Single-residue variants of a minibinder against a P-II family nitrogen regulator

The target is a P-II family nitrogen regulator from Aerococcus.

Target sequence: MMQEMIITIVDHKYGRDVIKTAREAGAVGATVVKGRGAGYKDYEAAFDVTIEEEKDIVLMVVDSEKVSAISQAIVEKMNLRSPNSGITFSLPVNNTTGLLREIE

Starting binder sequence: DTRERVALTAPSYGLGEYVPMTIRAFEKDGQNIAVFKAENGRGAKLRGDSDRDFEALVDAFTNIAEDVRALQS

Computed backbone of the complex, before any changes:
């Protein structure tokens, strides 16, 4: 079964909403990585000055056939077409060992 | 001084289209940094809060980088 990793980066207050939305659209597991920084549209302007806001990086390994549906659900619910609301993207993964923990 | 841990560029799916994405993870001045840059002008630059979480990110992207290079060959 071919899989992809969906990576979604949002302000920390939206991380749980991303996971909930992804689960409703068919995702079964997610890992959240915490970070601080600047991002989305204007991130290079803040590169040399530390403007640090708390971000959630949500990683989900999903079947390739579900990527479009899960990604579109996240884009719609999180309003990611807006330039300051977050980013989501997916990349192919052949080896899932050790990548993610199961959602509890 | 900068120590790169992983770098990759690959087509990525987002916002209903495939857009090339560049991902770098590196250490600078004792800080763990991840940079995500899409060619549509979106991106993020983040400092990791936890070594454990950052290592998990590096491991995931290292595996992806190998898979992406194999697909692009």
């Amino acid at each position: 079964m071919m899989q992809e990793m969906i990576i979604t980066i949002v302000d920390h207050k939206y991380g749980r909403d991303v996971i909930k939305t992804a689960r409703e659209a068919g995702a079964v597991g997610a890992t959240v990585v915490k970070g601080r920084g600047a991002g989305y549209k204007d991130y290079e302007a803040a590169f040399d000055v530390t403007i640090e806001e708390e971000k959630d990086i949500v990683l989900m390994v999903v079947d390739s056939e579900k990527v479009s549906a899960i990604s579109q659900a996240i884009v719609e619910k999180m309003n990611l077409r807006s330039p300051n609301s977050g980013i989501t993207f997916s990349l192919p993964v052949n080896n899932t060992t050790g990548l993610l923990r199961e959602i509890e | 001084d900068t120590r790169e841990r992983v770098a990759l560029t690959a087509p990525s799916y987002g916002l209903g289209e495939y857009v090339p994405m560049t991902i770098r993870a590196f250490e600078k001045d004792g800080q763990n940094i991840a940079v995500f840059k899409a060619e549509n002008g979106r991106g993020a630059k983040l400092r990791g809060d936890s070594d454990r979480d950052f290592e998990a990110l590096v491991d995931a992207f290292t595996n992806i980088a190998e898979d992406v290079r194999a697909l692009q060959s």

All structures and binding outcomes described here are computed, and none has been measured.

Design 1. With G41→F, in its fourth strand, the binder is predicted to hold the target far less firmly. The glycine only grazes target Y40, K41 and Y43, and the phenylalanine variant cannot be placed reliably on the target. The site may lack room for a ring, or need a backbone shape that glycine adopts easily. The starting sequence remains the working design.

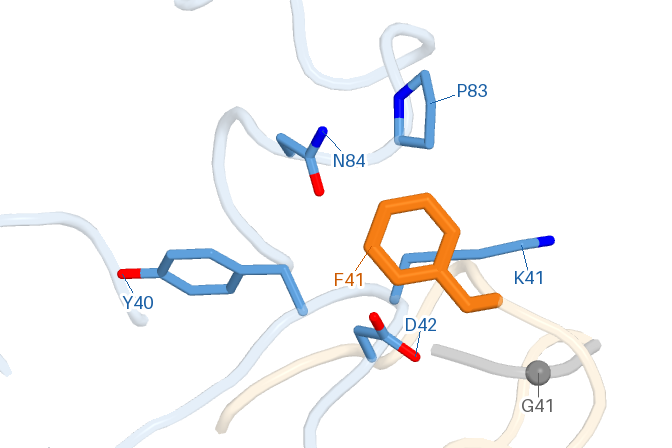
G41→F laid onto the earlier pose near target Y40, K41 and D42, with the old side chain gray, the new one orange and target residues blue. Dashes in these pictures mark polar contacts in a single prediction; some don't hold up in repeat predictions, and the text doesn't count them.

Design 2. Predicted affinity for the S12→V variant goes up. In the binder's first strand, serine rests against target F89, whereas valine reaches both F89 and L91. A compact, branched nonpolar side chain probably fits these hydrophobic neighbours better than a hydroxyl does. Several other contacts shift, including the loss of a salt bridge between binder D49 and target R36. The change enters the working design.

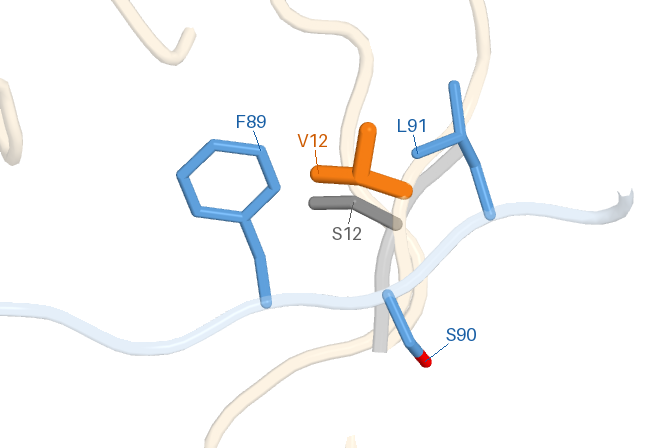
S12→V beside target F89, S90 and L91.

Design 3. If M21→F is engineered into the second strand, the binder is expected to be a much looser partner. Both side chains lie against target F89, and the only contact lost is between binder R42 and target Y40. That hardly explains so large a drop, though a rigid ring may fit less well than flexible methionine. M21 is kept.

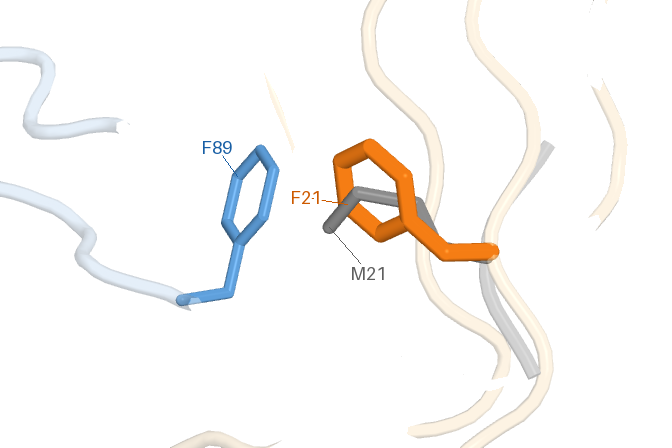
M21→F next to target F89.

Design 4. Following I23→Y, also in the binder's second strand, the modelled complex shows severely impaired binding. Isoleucine brushes target F89, while tyrosine makes no consistent target contact. Binder R42 and D49 gain contacts, but in the helix I64 leaves target M5 and D67 loses its hydrogen bond to the backbone of target N94. The larger residue may alter how the binder sits. I23 stays.

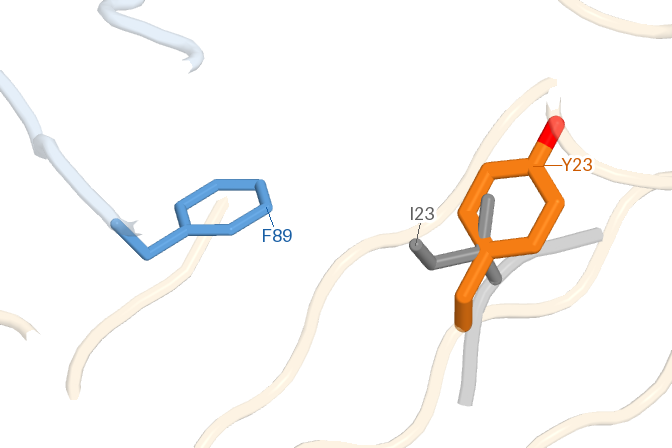
I23→Y shown with target F89.

Design 5. Carrying N63→S in its helix, the binder is predicted to attach about as firmly as before. Asparagine skims target T96 and L99, and serine skims N95 and T96. Such marginal contacts suggest that neither polar side chain contributes much. The change is not carried forward.

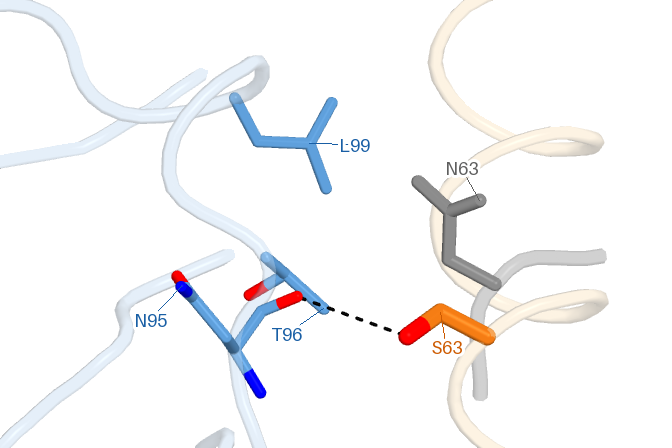
N63→S near target N95, T96 and L99.

Design 6. With V12→L, the binder's computed hold on the target is much weaker. Leucine meets target F89 and L91 as valine does, but binder R42 no longer rests on target I87. Since valine outranks both serine and leucine, this strand position appears to need a compact shape as well as nonpolar character. The working design keeps V12.

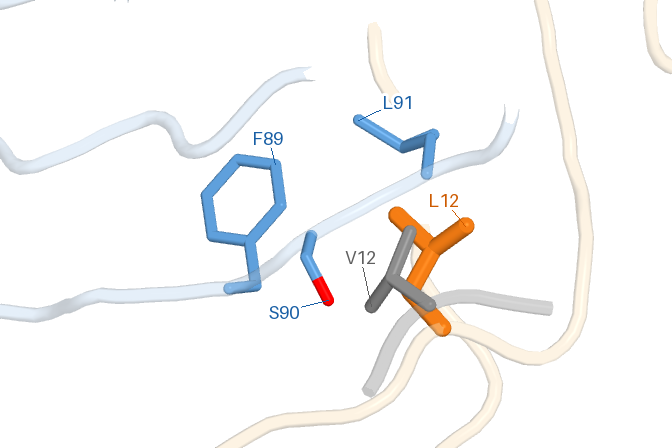
V12→L beside target F89, S90 and L91.

Design 7. Predicted affinity for the D67→A variant rises. In the binder's helix, aspartate touches target N94 and hydrogen-bonds to its backbone. Alanine gives up that bond and lies along target P92, V93 and N94, while binder N63 now bonds to the N94 backbone. Binder L57 and A60 also gain contacts, and A44 and F61 lose some. Removing a charged group that is costly to bury may let the helix settle against the target. The change is adopted.

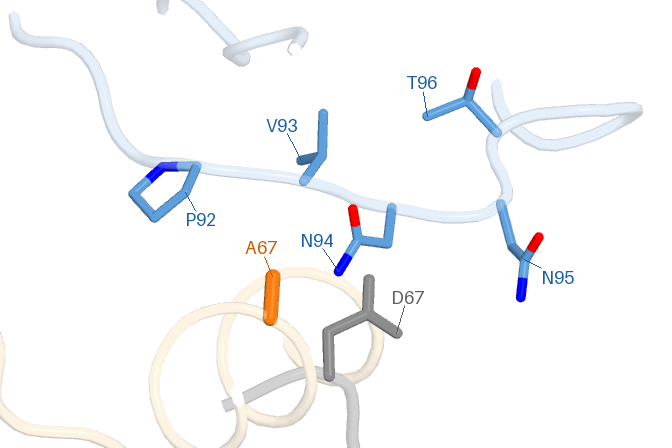
D67→A alongside target P92, V93 and N94.

Design 8. If I64→A is introduced into the helix, the binder is expected to be an essentially unchanged partner. Isoleucine spans target M5, L91 and V93, and alanine retains only L91. Among other shifts, binder F61 comes to rest on target M5 and I7, which may offset the missing bulk. I64 remains in the working design.

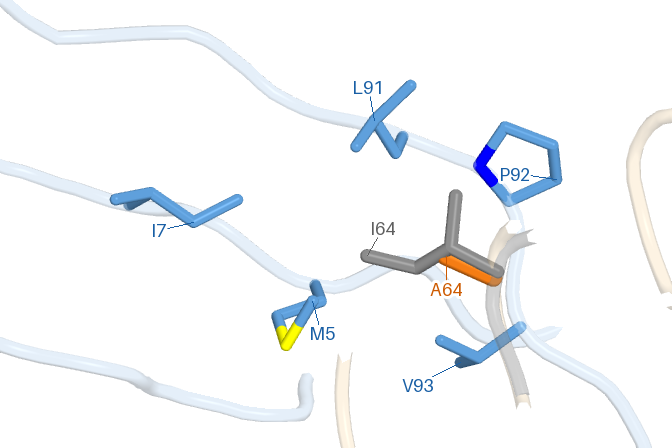
I64→A among target M5, I7, L91 and V93.

Design 9. Following A56→I, the complex shows improved predicted binding. Alanine at this position in the binder's helix makes no lasting contact, whereas isoleucine reaches T31 and V33 on a target strand. The added hydrocarbon plausibly covers a largely nonpolar patch that alanine leaves open. Binder A44 also regains target I9, and binder K37 moves from target Y43 to Y40. I56 is carried forward.

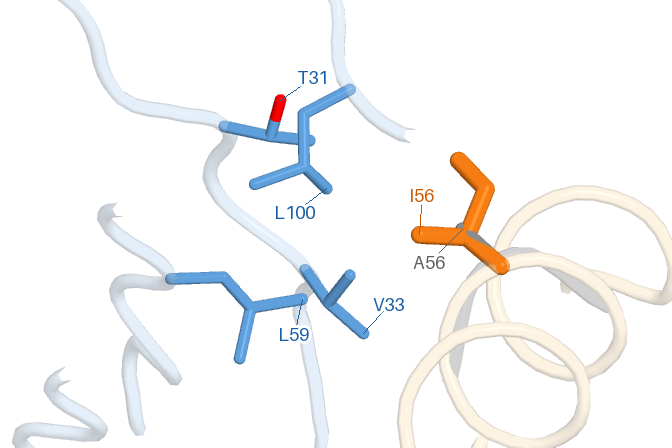
A56→I near target T31, V33 and L59.

Design 10. Carrying Y13→F in the first strand, the binder attaches with roughly equal firmness in the prediction. Either residue pairs with target S90 through a hydrogen bond between backbones. That bond does not involve the ring's hydroxyl, which is probably why its removal matters little. The working design keeps Y13.

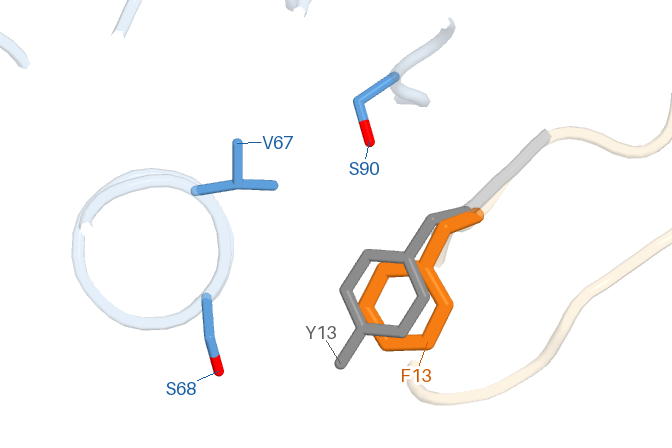
Y13→F with target V67, S68 and S90.

Design 11. With L46→P, in the fourth strand, the binder is predicted to grip the target far more weakly. Leucine sits against target R36, G37, K55 and I57, but the proline variant yields no dependable bound arrangement. Proline lacks leucine's reach and has no backbone amide hydrogen, so it may both remove packing and distort a strand that pairs with the target. The change is dropped.

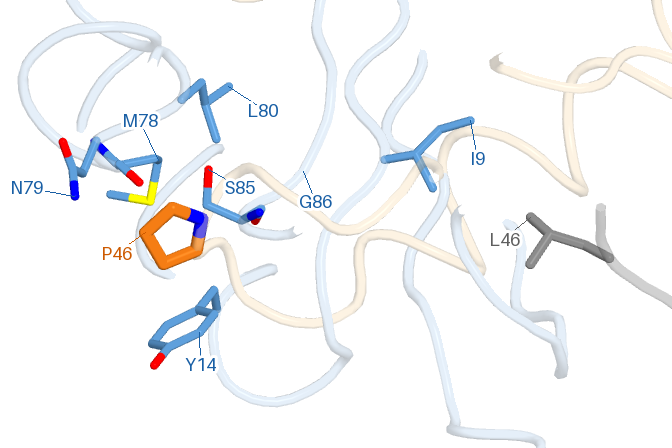
L46→P laid onto the earlier pose, with target I9, Y14, M78 and L80 among the residues drawn.

Design 12. Predicted affinity for the L57→I variant falls sharply. Leucine in the binder's helix contacts V33, I57 and L59 of the target, and with isoleucine the binder's placement becomes uncertain. The two side chains are alike in size and hydrophobicity, so shape is the likely cause: branching next to the backbone may suit neither this patch nor the helix. Binder L57 is retained.

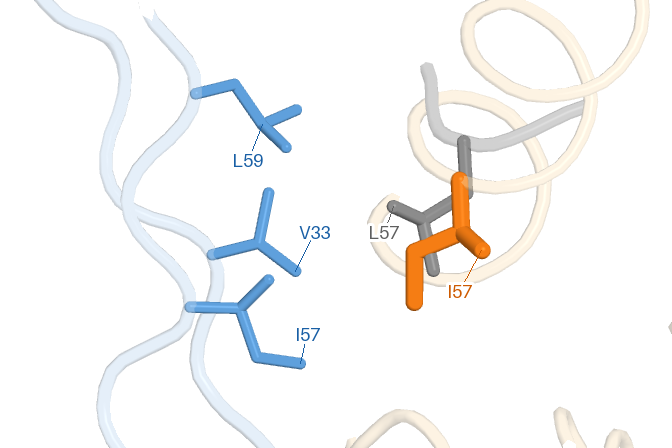
Binder L57→I with target V33, I57 and L59.

Design 13. If G14→M is built into the first strand, the binder is expected to be a tighter partner. Glycine makes only glancing contact with target T88 and F89, whereas methionine lies against F89. Its flexible, sulfur-containing side chain probably adds nonpolar cover to a ring already met by binder V12 and M21. Among other adjustments, binder K45 picks up target F47 and binder R42 loses a hydrogen bond to the backbone of target G86. M14 joins the working design.

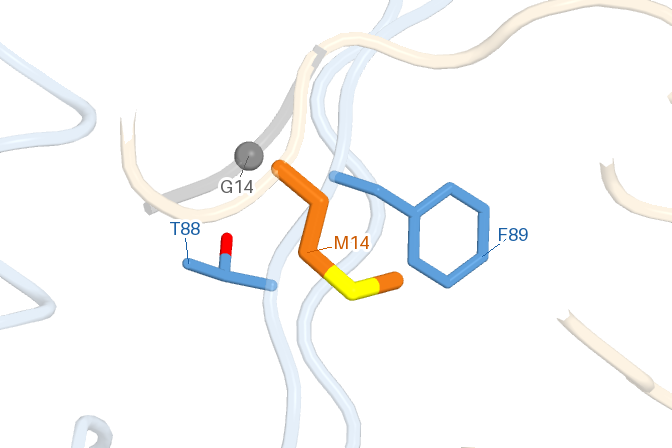
G14→M beside target T88 and F89.

Design 14. Following K37→S, in the binder's third strand, modelled binding is about the same. Lysine forms a salt bridge with target E44, and serine instead hydrogen-bonds to target Y43. One polar interaction may stand in for the other, or neither may count for much. K37 stays.

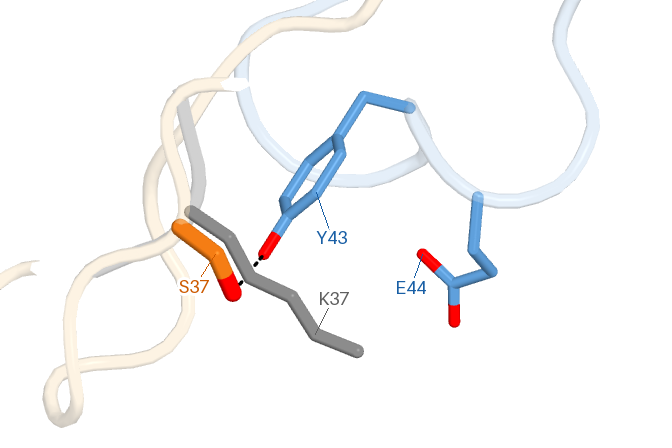
K37→S near target Y43 and E44.

Design 15. Carrying L46→D, the binder is predicted to attach far less firmly. In the working design this fourth-strand leucine rests on target K55 and I57, and the aspartate variant has no well-defined position on the target. Although K55 offers an opposite charge, burying a carboxylate beside I57 is probably costly. Together with the proline result, this points to a need for nonpolar bulk. L46 is kept.

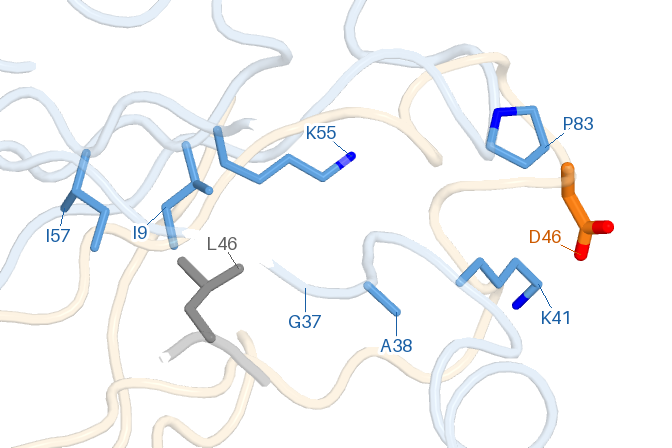
L46→D laid onto the earlier pose near target I9, G37, K55 and I57.

Design 16. With N63→Q, the binder is computed to hold the target about as firmly. The helix asparagine now hydrogen-bonds to the backbone of target N94, and the longer glutamine trades that bond for contact with target T96. As serine also makes little difference, the position seems tolerant of uncharged polar residues. N63 remains.

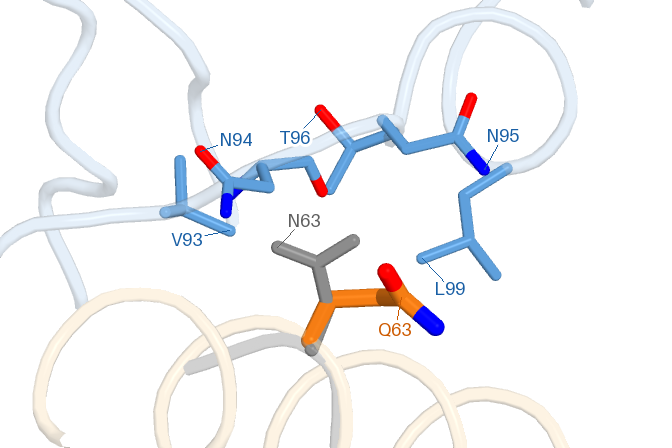
N63→Q alongside target N94, N95 and T96.

The best design overall is design 13, which combines S12→V, G14→M, A56→I and D67→A. Its predicted binding is far better than that of the starting sequence, and its interface is modelled with confidence.

Final binder sequence: DTRERVALTAPVYMLGEYVPMTIRAFEKDGQNIAVFKAENGRGAKLRGDSDRDFEILVDAFTNIAEAVRALQS

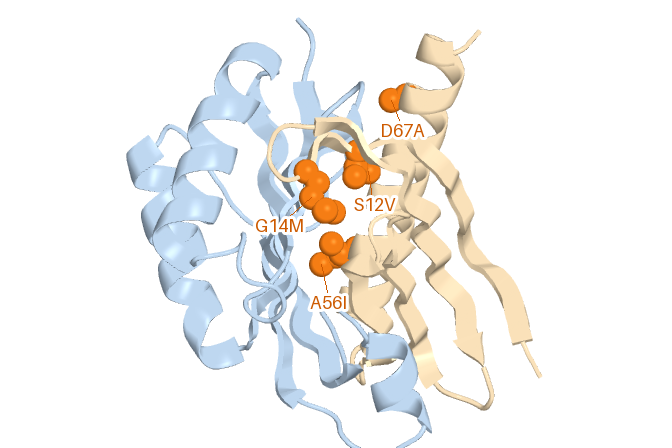
The whole final complex, with the target pale blue, the binder pale orange and the side chains that differ from the start as orange spheres.

Against this target, the predictions favor well-fitted nonpolar side chains laid over its strands. Around target F89 and L91, they prefer compact valine at binder position 12 and flexible methionine at 14 and 21. Across target T31, V33, K55, I57 and L59, they prefer leucine at binder positions 46 and 57 and isoleucine at 56. Beside target P92 to N94, small, uncharged alanine outranks aspartate at binder position 67. Backbone hydrogen bonds from binder Y13, G43 and R47 frame this packing, along with polar contacts from the side chains of R42, R47 and D49, none of which is varied here.

Binder positions 13, 37, 63 and 64 tolerate the changes tried, without predicted gain. The predictions disfavor the aromatic residues tried at binder positions 21, 23 and 41, where methionine, isoleucine and glycine respectively fare much better, and they disfavor proline or aspartate at 46. They also weigh against seemingly conservative changes that move a side chain's branch point, namely leucine at 12 and isoleucine at 57.